User: The target is the molybdopterin-binding protein from Sphingobacteriales, possibly just one domain: MKKLFTLILFVYAANAFAQEKNQQTSKFAIVGDVEKESVITLDSLKQYKVSEIGDINVTDHTGTFKHKDDKLKGVLLKDVLSHTKFKTTSPKLLSRFYFVCTGVDGYKVVYSWNELYNTMVGDHVYIIMEKNGISIDKMPESIQMTSAADMKTGRRYLHNLDKIVVAQVQ

The starting nanobody, numbered sequentially along its chain, is: EVQLQESGGGLVQAGGSLRLSCAASGSPLSPYLAGWYRQAPGKQREVVAVITTRGKASYVDSVKGRFTISRDNAKNTVYLQMNSLKPEDTAVYYCNVHKGSSSAFEEWGKGTLVTVSS

The predicted pose of the binder on its target:
């Protein structure tokens, strides 16, 4: 009787944990080598400047065309990160920093600080705010990121953004 | 590499129902997130429904309560049950999958036509 109740409770708790990992996101965390960790919600994303992205041809990892996403709008990743203070003793050391953007299933894409803030690529790295007239709070697809200047756009077309880990090389 | 084939499209009167199937081959579908998209004549492709690897579904507002996305990993298939069809649901319907949280491993079917007559 007690062992059966304990087993049922353990199975129930395991199912509850699995249901929390639903693979769709409405917020993400900024963590790691930062002075204060933060959570970015859909509402907080709306406070950033929304830019017209236009249409993106989406390829797979080999560069083979798969589809076109239309009428995209987004906020720049570098603007979202601009309010985060990185753990550094000098601005000169910012060149050692990089950002690991992690999807809810653990898939990772990387941007360096220089790529975002010191090249033209950073002017085309977005968190998607609208796709074909559907705003982010209505999208079934959840929080997405794209690097529109990439040649193989699917490699850094991230779905279900969960967290951004700020790191630096030693 | 996963290959996708849609079926179940056709001509149906308004108020009717259709069930679309997306059969996957070449790889198990279980690690893939899946979705159904549609493209009406003269319009851009739009999302209809998405489903996670664990079966959580999300829908665009225009189909909520009428359409149901589901998956059967044992049959390597994703479904779209379409009820209470309207003429504005007329479109080519495409199945999409992507592995992991990235389009790096994305695949699309060739589409199946759904025509809803008044």
């Amino acid at each position: 009787m007690k062992k059966l109740f304990t087993l049922i409770l353990f199975v129930y708790a395991a199912n509850a944990f699995a249901q929390e990992k639903n693979q769709q996101t409405s917020k993400f965390a900024i963590v790691g080598d930062v002075e204060k960790e933060s959570v970015i919600t859909l509402d907080s994303l709306k406070q950033y400047k929304v830019s017209e992205i236009g249409d993106i041809n989406v390829t797979d990892h080999t560069g083979t065309f798969k589809h076109k996403d239309d009428k995209l709008k987004g906020v720049l990743l570098k603007d979202v990160l601009s309010h985060t203070k990185f753990k550094t003793t000098s601005p000169k050391l910012l060149s050692r920093f990089y950002f690991v953007c992690t999807g809810v299933d653990g898939y990772k894409v990387v941007y360096s600080w220089n790529e975002l803030y010191n090249t033209m690529v950073g002017d085309h790295v977005y968190i998607i705010m609208e796709k074909n007239g559907i705003s982010i709070d209505k999208m079934p697809e959840s929080i997405q990121m794209t690097s529109a200047a990439d040649m193989k756009t699917g490699r850094r077309y991230l779905h279900n953004l969960d967290k951004i880990v700020v790191a630096q090389v030693q | 590499e996963v290959q996708l084939q849609e079926s179940g499209g056709g001509l149906v009167q308004a108020g009717g129902s259709l069930r679309l199937s997306c059969a996957a081959s070449g790889s198990p579908l279980s690690p893939y997130l899946a979705g159904w998209y549609r493209q009406a004549p003269g319009k851009q492709r739009e999302v209809v429904a998405v489903i996670t690897t664990r079966g959580k579904a999300s829908y665009v507002d225009s189909v909520k309560g009428r359409f149901t996305i589901s998956r059967d990993n044992a049959k390597n298939t994703v479904y779209l049950q379409m009820n209470s069809l309207k003429p504005e649901d007329t479109a080519v319907y495409y199945c999409n999958v992507h592995k992991g949280s990235s389009s790096a491993f994305e695949e699309w079917g060739k589409g199946t036509l759904v025509t809803v007559s008044s």

Expert: All structures and binding effects here, however plausible, are computed rather than measured.

User: The first trial is L33I+G100S. The binder's L33 in CDR1 grazes target Q23 and N160, and its G100 in CDR3 grazes target D105. What is the impact on binding strength?

Expert: Predicted binding strength decreases. I33 only brushes target N160, while S100 rests on target Y107, and binder F105 moves there from target H61. Neither swap can be blamed individually.

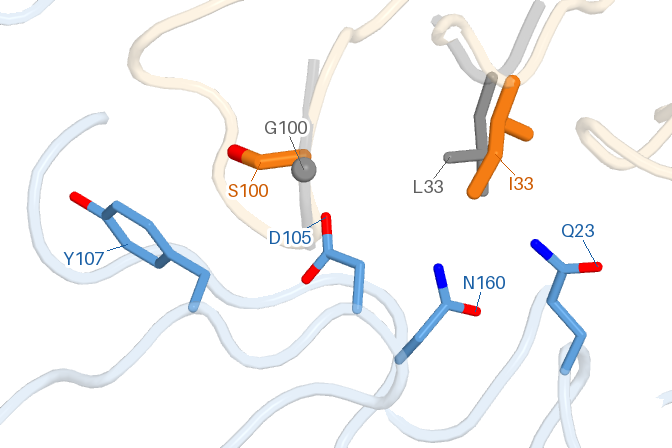
L33I+G100S near target Q23, D105, Y107 and N160, with old side chains gray, new ones orange and target residues blue. These views use one predicted model apiece and draw its polar contacts as dashes; the text follows the consensus of the predictions, so the two can differ.

User: Binder S58 in CDR2 hydrogen-bonds to target Q24 and lies against P140. Is S58A predicted to be the better binder?

Expert: No, it is predicted worse. Alanine hardly reaches either residue, and binder D61 loses its salt bridge to target K138. The missing hydroxyl probably loosens this edge.

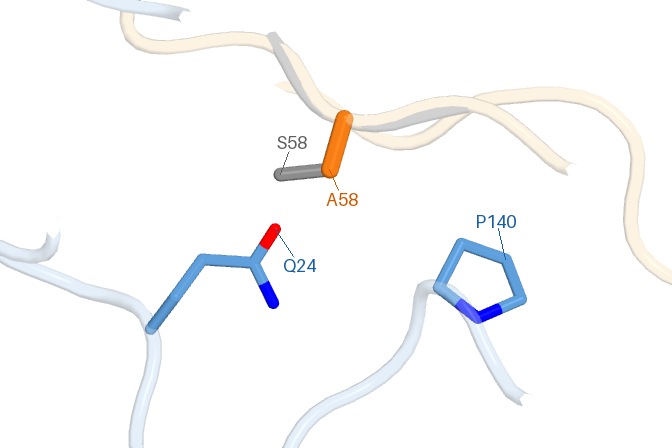
S58A near target Q24 and P140, with the old binder laid onto the new pose.

User: Binder V50 in CDR2 also rests on target P140. How does V50K affect complex formation?

Expert: It is predicted to be strongly disfavoured, and no reliable pose emerges. A long, charged side chain likely suits this nonpolar contact poorly.

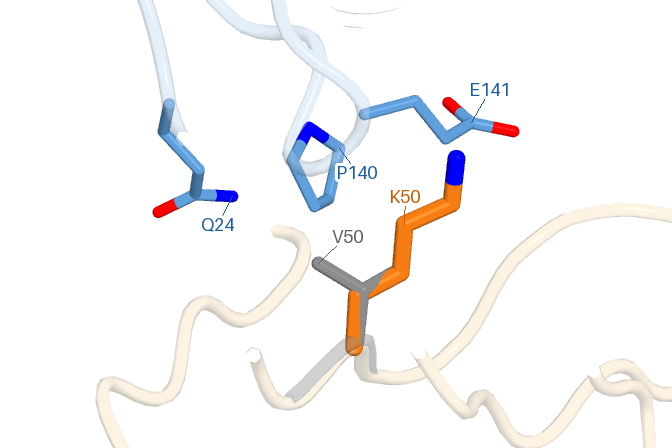
V50K near target Q24, P140 and E141, with the variant laid onto the earlier pose.

User: Binder S101 in CDR3 touches target G103 and hydrogen-bonds to D105 and H159 through both side chain and backbone. True or false: with S101G, the nanobody no longer binds as well.

Expert: False; it is predicted to bind better and becomes the current lead. Glycine keeps the backbone bonds to target D105 and H159. The hydroxyl seems dispensable, and glycine's flexibility may help the loop settle.

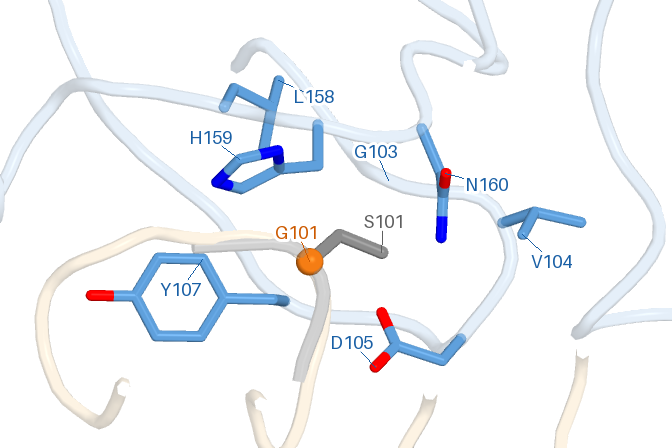
S101G near target G103, D105, Y107 and H159.

User: In the current lead, binder T53 in CDR2 has no steady target contact. What does T53Y do to binding strength?

Expert: Predicted strength is about unchanged, so the swap is dropped. Tyrosine meets target N22 and the pose shifts, with binder Y37 trading its hydrogen bond to target E141 for contact with H67. Gains and losses may cancel.

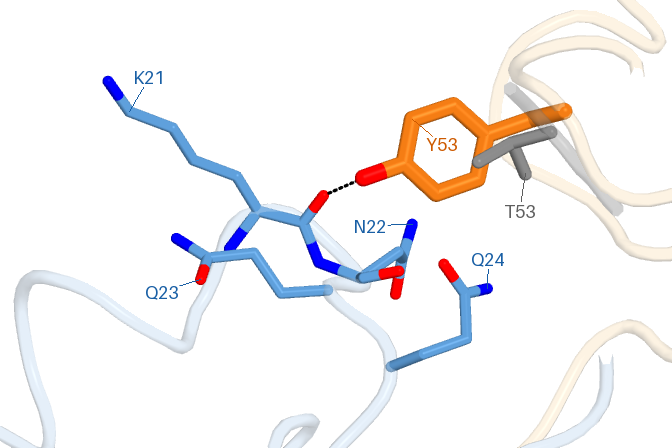
T53Y near target N22 and Q23, with the old binder laid onto the new pose.

User: Binder R54 in CDR2 leans on target Q19 and Q23. Is R54F an improvement?

Expert: No, it is predicted worse. Phenylalanine lies against target E20 and Q23, polar neighbours that probably suit arginine better than a hydrophobic ring.

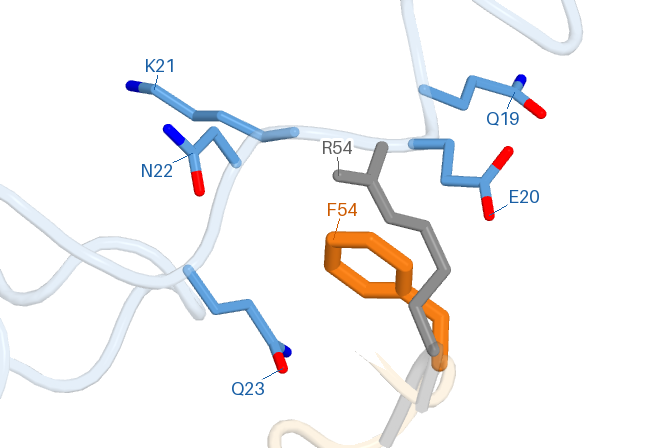
R54F near target Q19, E20 and Q23.

User: Binder F105 in CDR3 sits against target H61. What happens to complex formation with F105L?

Expert: It is predicted to be disfavoured. Leucine contacts target Y107 instead, and the pose shifts. A flat aromatic ring may fit this surface better than a branched chain.

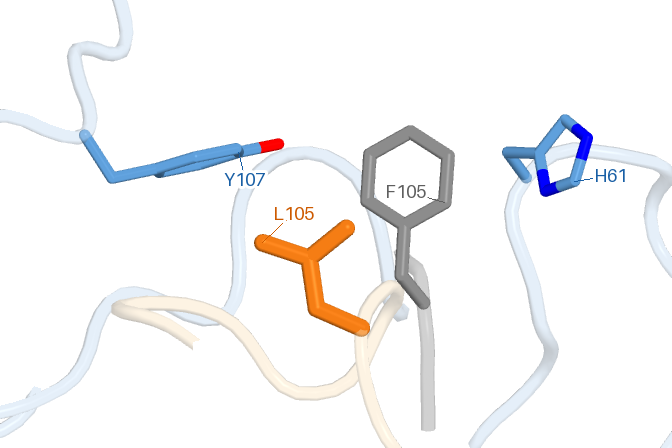
F105L near target H61 and Y107.

User: Binder S102 in CDR3 nestles against target Y107. True or false: S102R binds less well than the current lead.

Expert: True, it is predicted to bind far less well, with no trustworthy pose. Arginine may simply be too large for this spot.

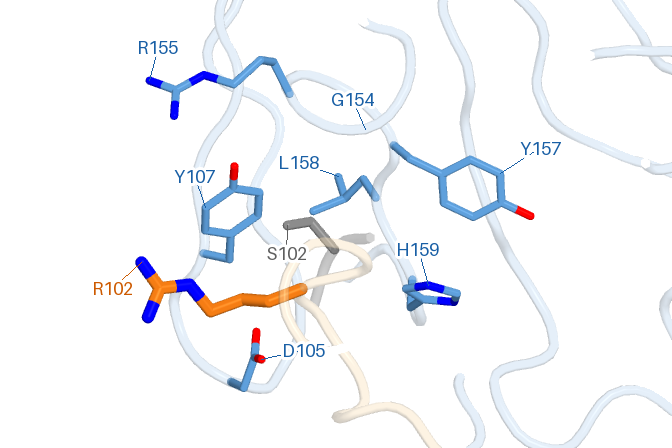
S102R near target Y107, G154, R155 and Y157.

User: How does S102L, replacing that same serine beside target Y107, affect binding strength?

Expert: Predicted strength falls sharply, again without a dependable pose. Since charged and nonpolar replacements both fail, the likely need is small size, perhaps with a hydroxyl.

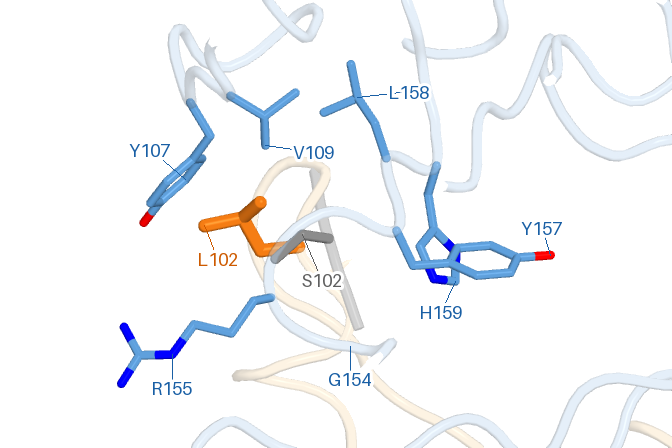
S102L near target Y107, V109, G154 and Y157.

User: Binder E106 in CDR3 contacts target K66 and hydrogen-bonds to H67. Is E106D the better binder?

Expert: Yes, it is predicted better and becomes the current lead. Aspartate gives up both contacts and only skims target H159. The pose shifts, bringing binder L33 onto target E141 and binder Y37 onto target H67. Similar shifts accompany T53Y and F105L without benefit, so the contacts don't explain the gain.

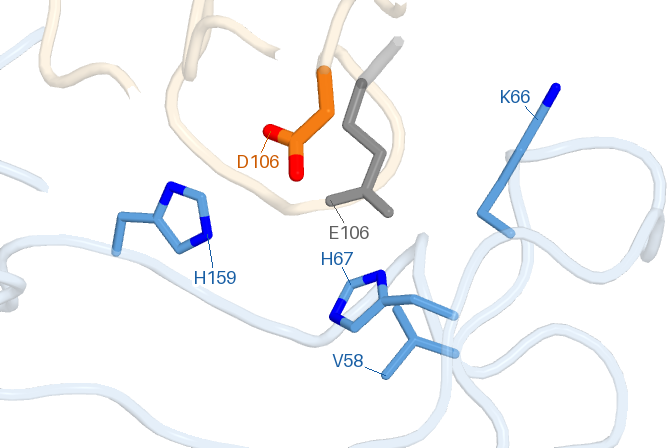
E106D near target K66, H67 and H159.

User: The next trial is T53S+H98Q. Binder T53 now grazes target N22, and binder H98 in CDR3 grazes target N22, E141 and H159. What is the effect on complex formation?

Expert: It is predicted to be favoured, and both swaps join the current lead. S53 still only brushes target N22, Q98 settles against target H159, and binder K56 reaches target P140. Glutamine's flexible amide may fit better, but neither swap is tested alone.

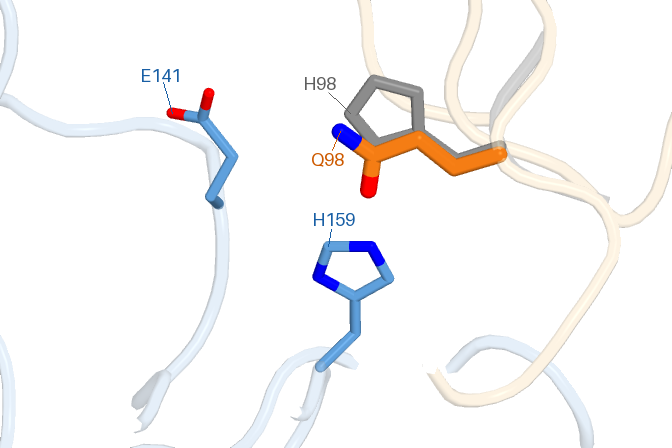
H98Q near target E141 and H159.

User: Binder F105 now rests on target Y107. True or false: in this setting, F105L binds less well than the current lead.

Expert: True, it is predicted to bind less well. Leucine still touches target Y107, and binder S102 gains a hydrogen bond to that tyrosine. Leucine's poorer showing in both settings suggests that the aromatic ring matters.

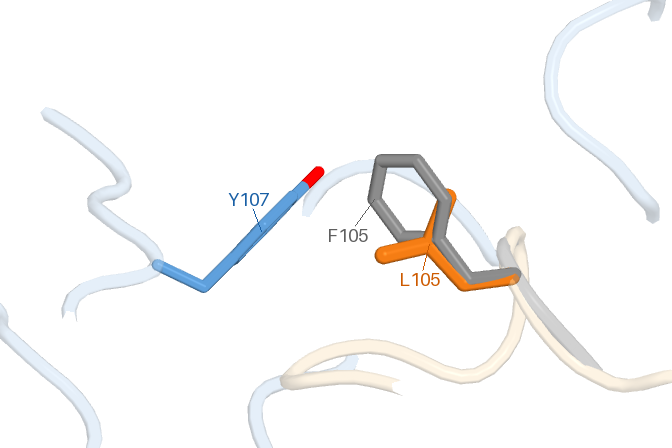
F105L near target Y107.

User: Binder G101 makes backbone hydrogen bonds to target D105 and H159. What impact does G101L have on binding strength?

Expert: Predicted strength decreases, although leucine retains backbone bonds to both and adds contact with target Y107. Glycine outperforms both serine and leucine, so the loop probably favours having no side chain here.

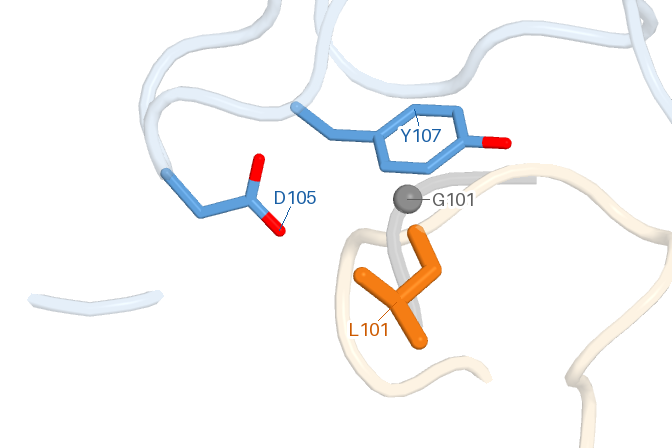
G101L near target D105 and Y107.

User: Binder T52 in CDR2 lies against target P140. Does T52S make a better binder?

Expert: Yes, it is predicted better and becomes the current lead. Serine keeps that contact, binder L33 gains one with target P140, and binder K56 touches target K138 and hydrogen-bonds to the backbone of D137. Removing a methyl group may let the surfaces sit closer.

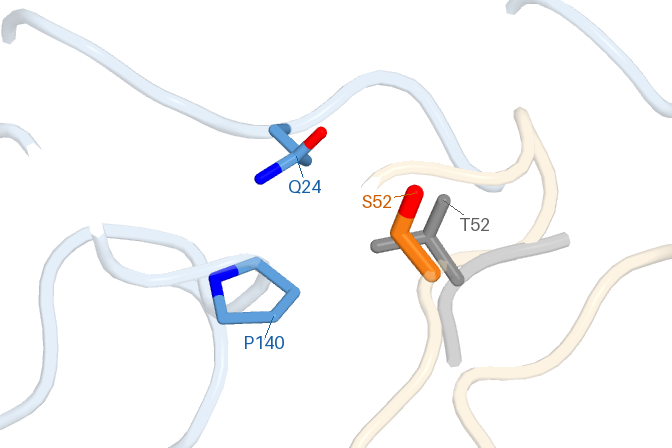
T52S near target Q24 and P140.

User: Binder V50 still rests on target P140. What does V50Y do to complex formation?

Expert: It is predicted to be disfavoured. Tyrosine hydrogen-bonds to target N132 and E141 and presses on I134, P140 and E141, so lost contacts don't explain the result. Together with V50K, it suggests that a compact nonpolar residue fits best.

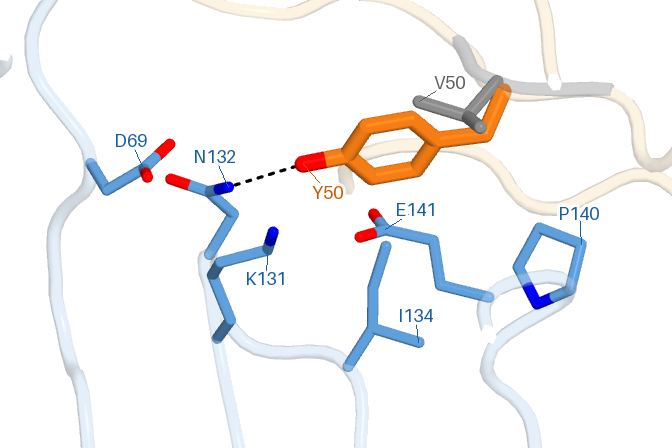
V50Y near target N132, I134, P140 and E141.

User: Binder K56 in CDR2 hydrogen-bonds to the backbone of target D137 and M139 and lies along K138, M139 and P140. True or false: K56R no longer binds as well as the current lead.

Expert: False; it is predicted to bind about as well, and lysine stays. Arginine keeps both backbone bonds and adds a hydrogen bond to target Q24. Either long, positive side chain can apparently do this job.

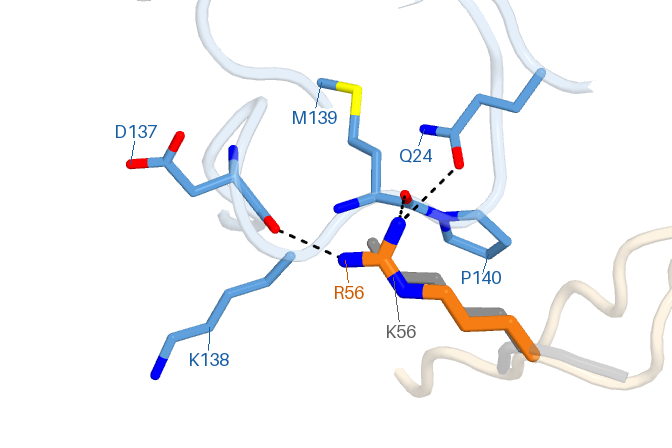
K56R near target Q24, D137, M139 and P140.

User: Binder Y59 in CDR2 only grazes target I134. How does Y59F change binding strength?

Expert: Predicted strength is essentially unaffected, so tyrosine stays. Phenylalanine makes the same faint contact, suggesting that the hydroxyl contributes little.

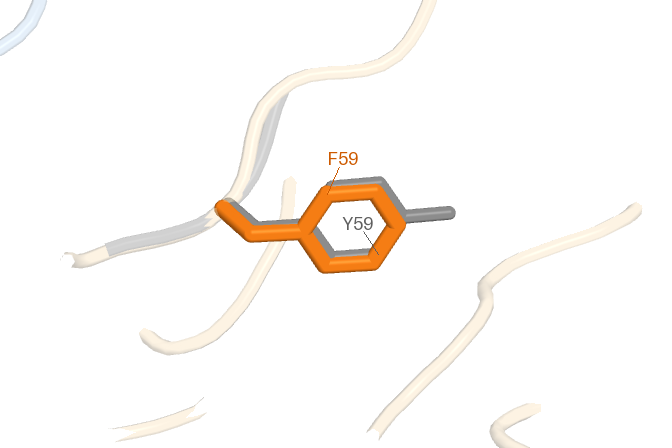
Y59F, with no target residue close enough to be drawn.

User: Which design is best overall?

Expert: The one carrying T52S+T53S+H98Q+S101G+E106D, which is predicted to bind far better than the start, with a confidently modelled interface: EVQLQESGGGLVQAGGSLRLSCAASGSPLSPYLAGWYRQAPGKQREVVAVISSRGKASYVDSVKGRFTISRDNAKNTVYLQMNSLKPEDTAVYYCNVQKGGSSAFDEWGKGTLVTVSS

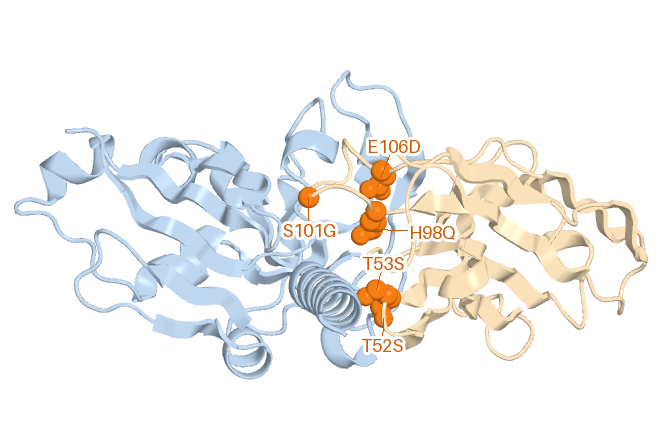
The final complex, with the target pale blue, the binder pale orange and the changed side chains as orange spheres.

User: What does this target want from a binder?

Expert: The predictions favour a CDR3 whose backbone, from binder G100 to A104, hydrogen-bonds to target D105, G154, Y157 and H159. On the binder, that goes with glycine at 101, a small serine at 102 and an aromatic ring at 105 against target Y107. Aspartate is preferred to glutamate at 106, and glutamine at 98 bonds to target H159, though its separate value is untested.

Around target P140, they favour compact binder residues, V50, S52 and S58, plus lysine or arginine at 56 to reach the target's backbone. Arginine suits binder position 54, while 53 and 59 appear tolerant. The binder's framework residues Y37, Q44, R45, E46 and W108 cover target K66 to K68, but no trial varies them.

The predictions argue against bulk at binder positions 50, 101 and 102, alanine at 58, phenylalanine at 54 and leucine at 105, even where a swap adds contacts.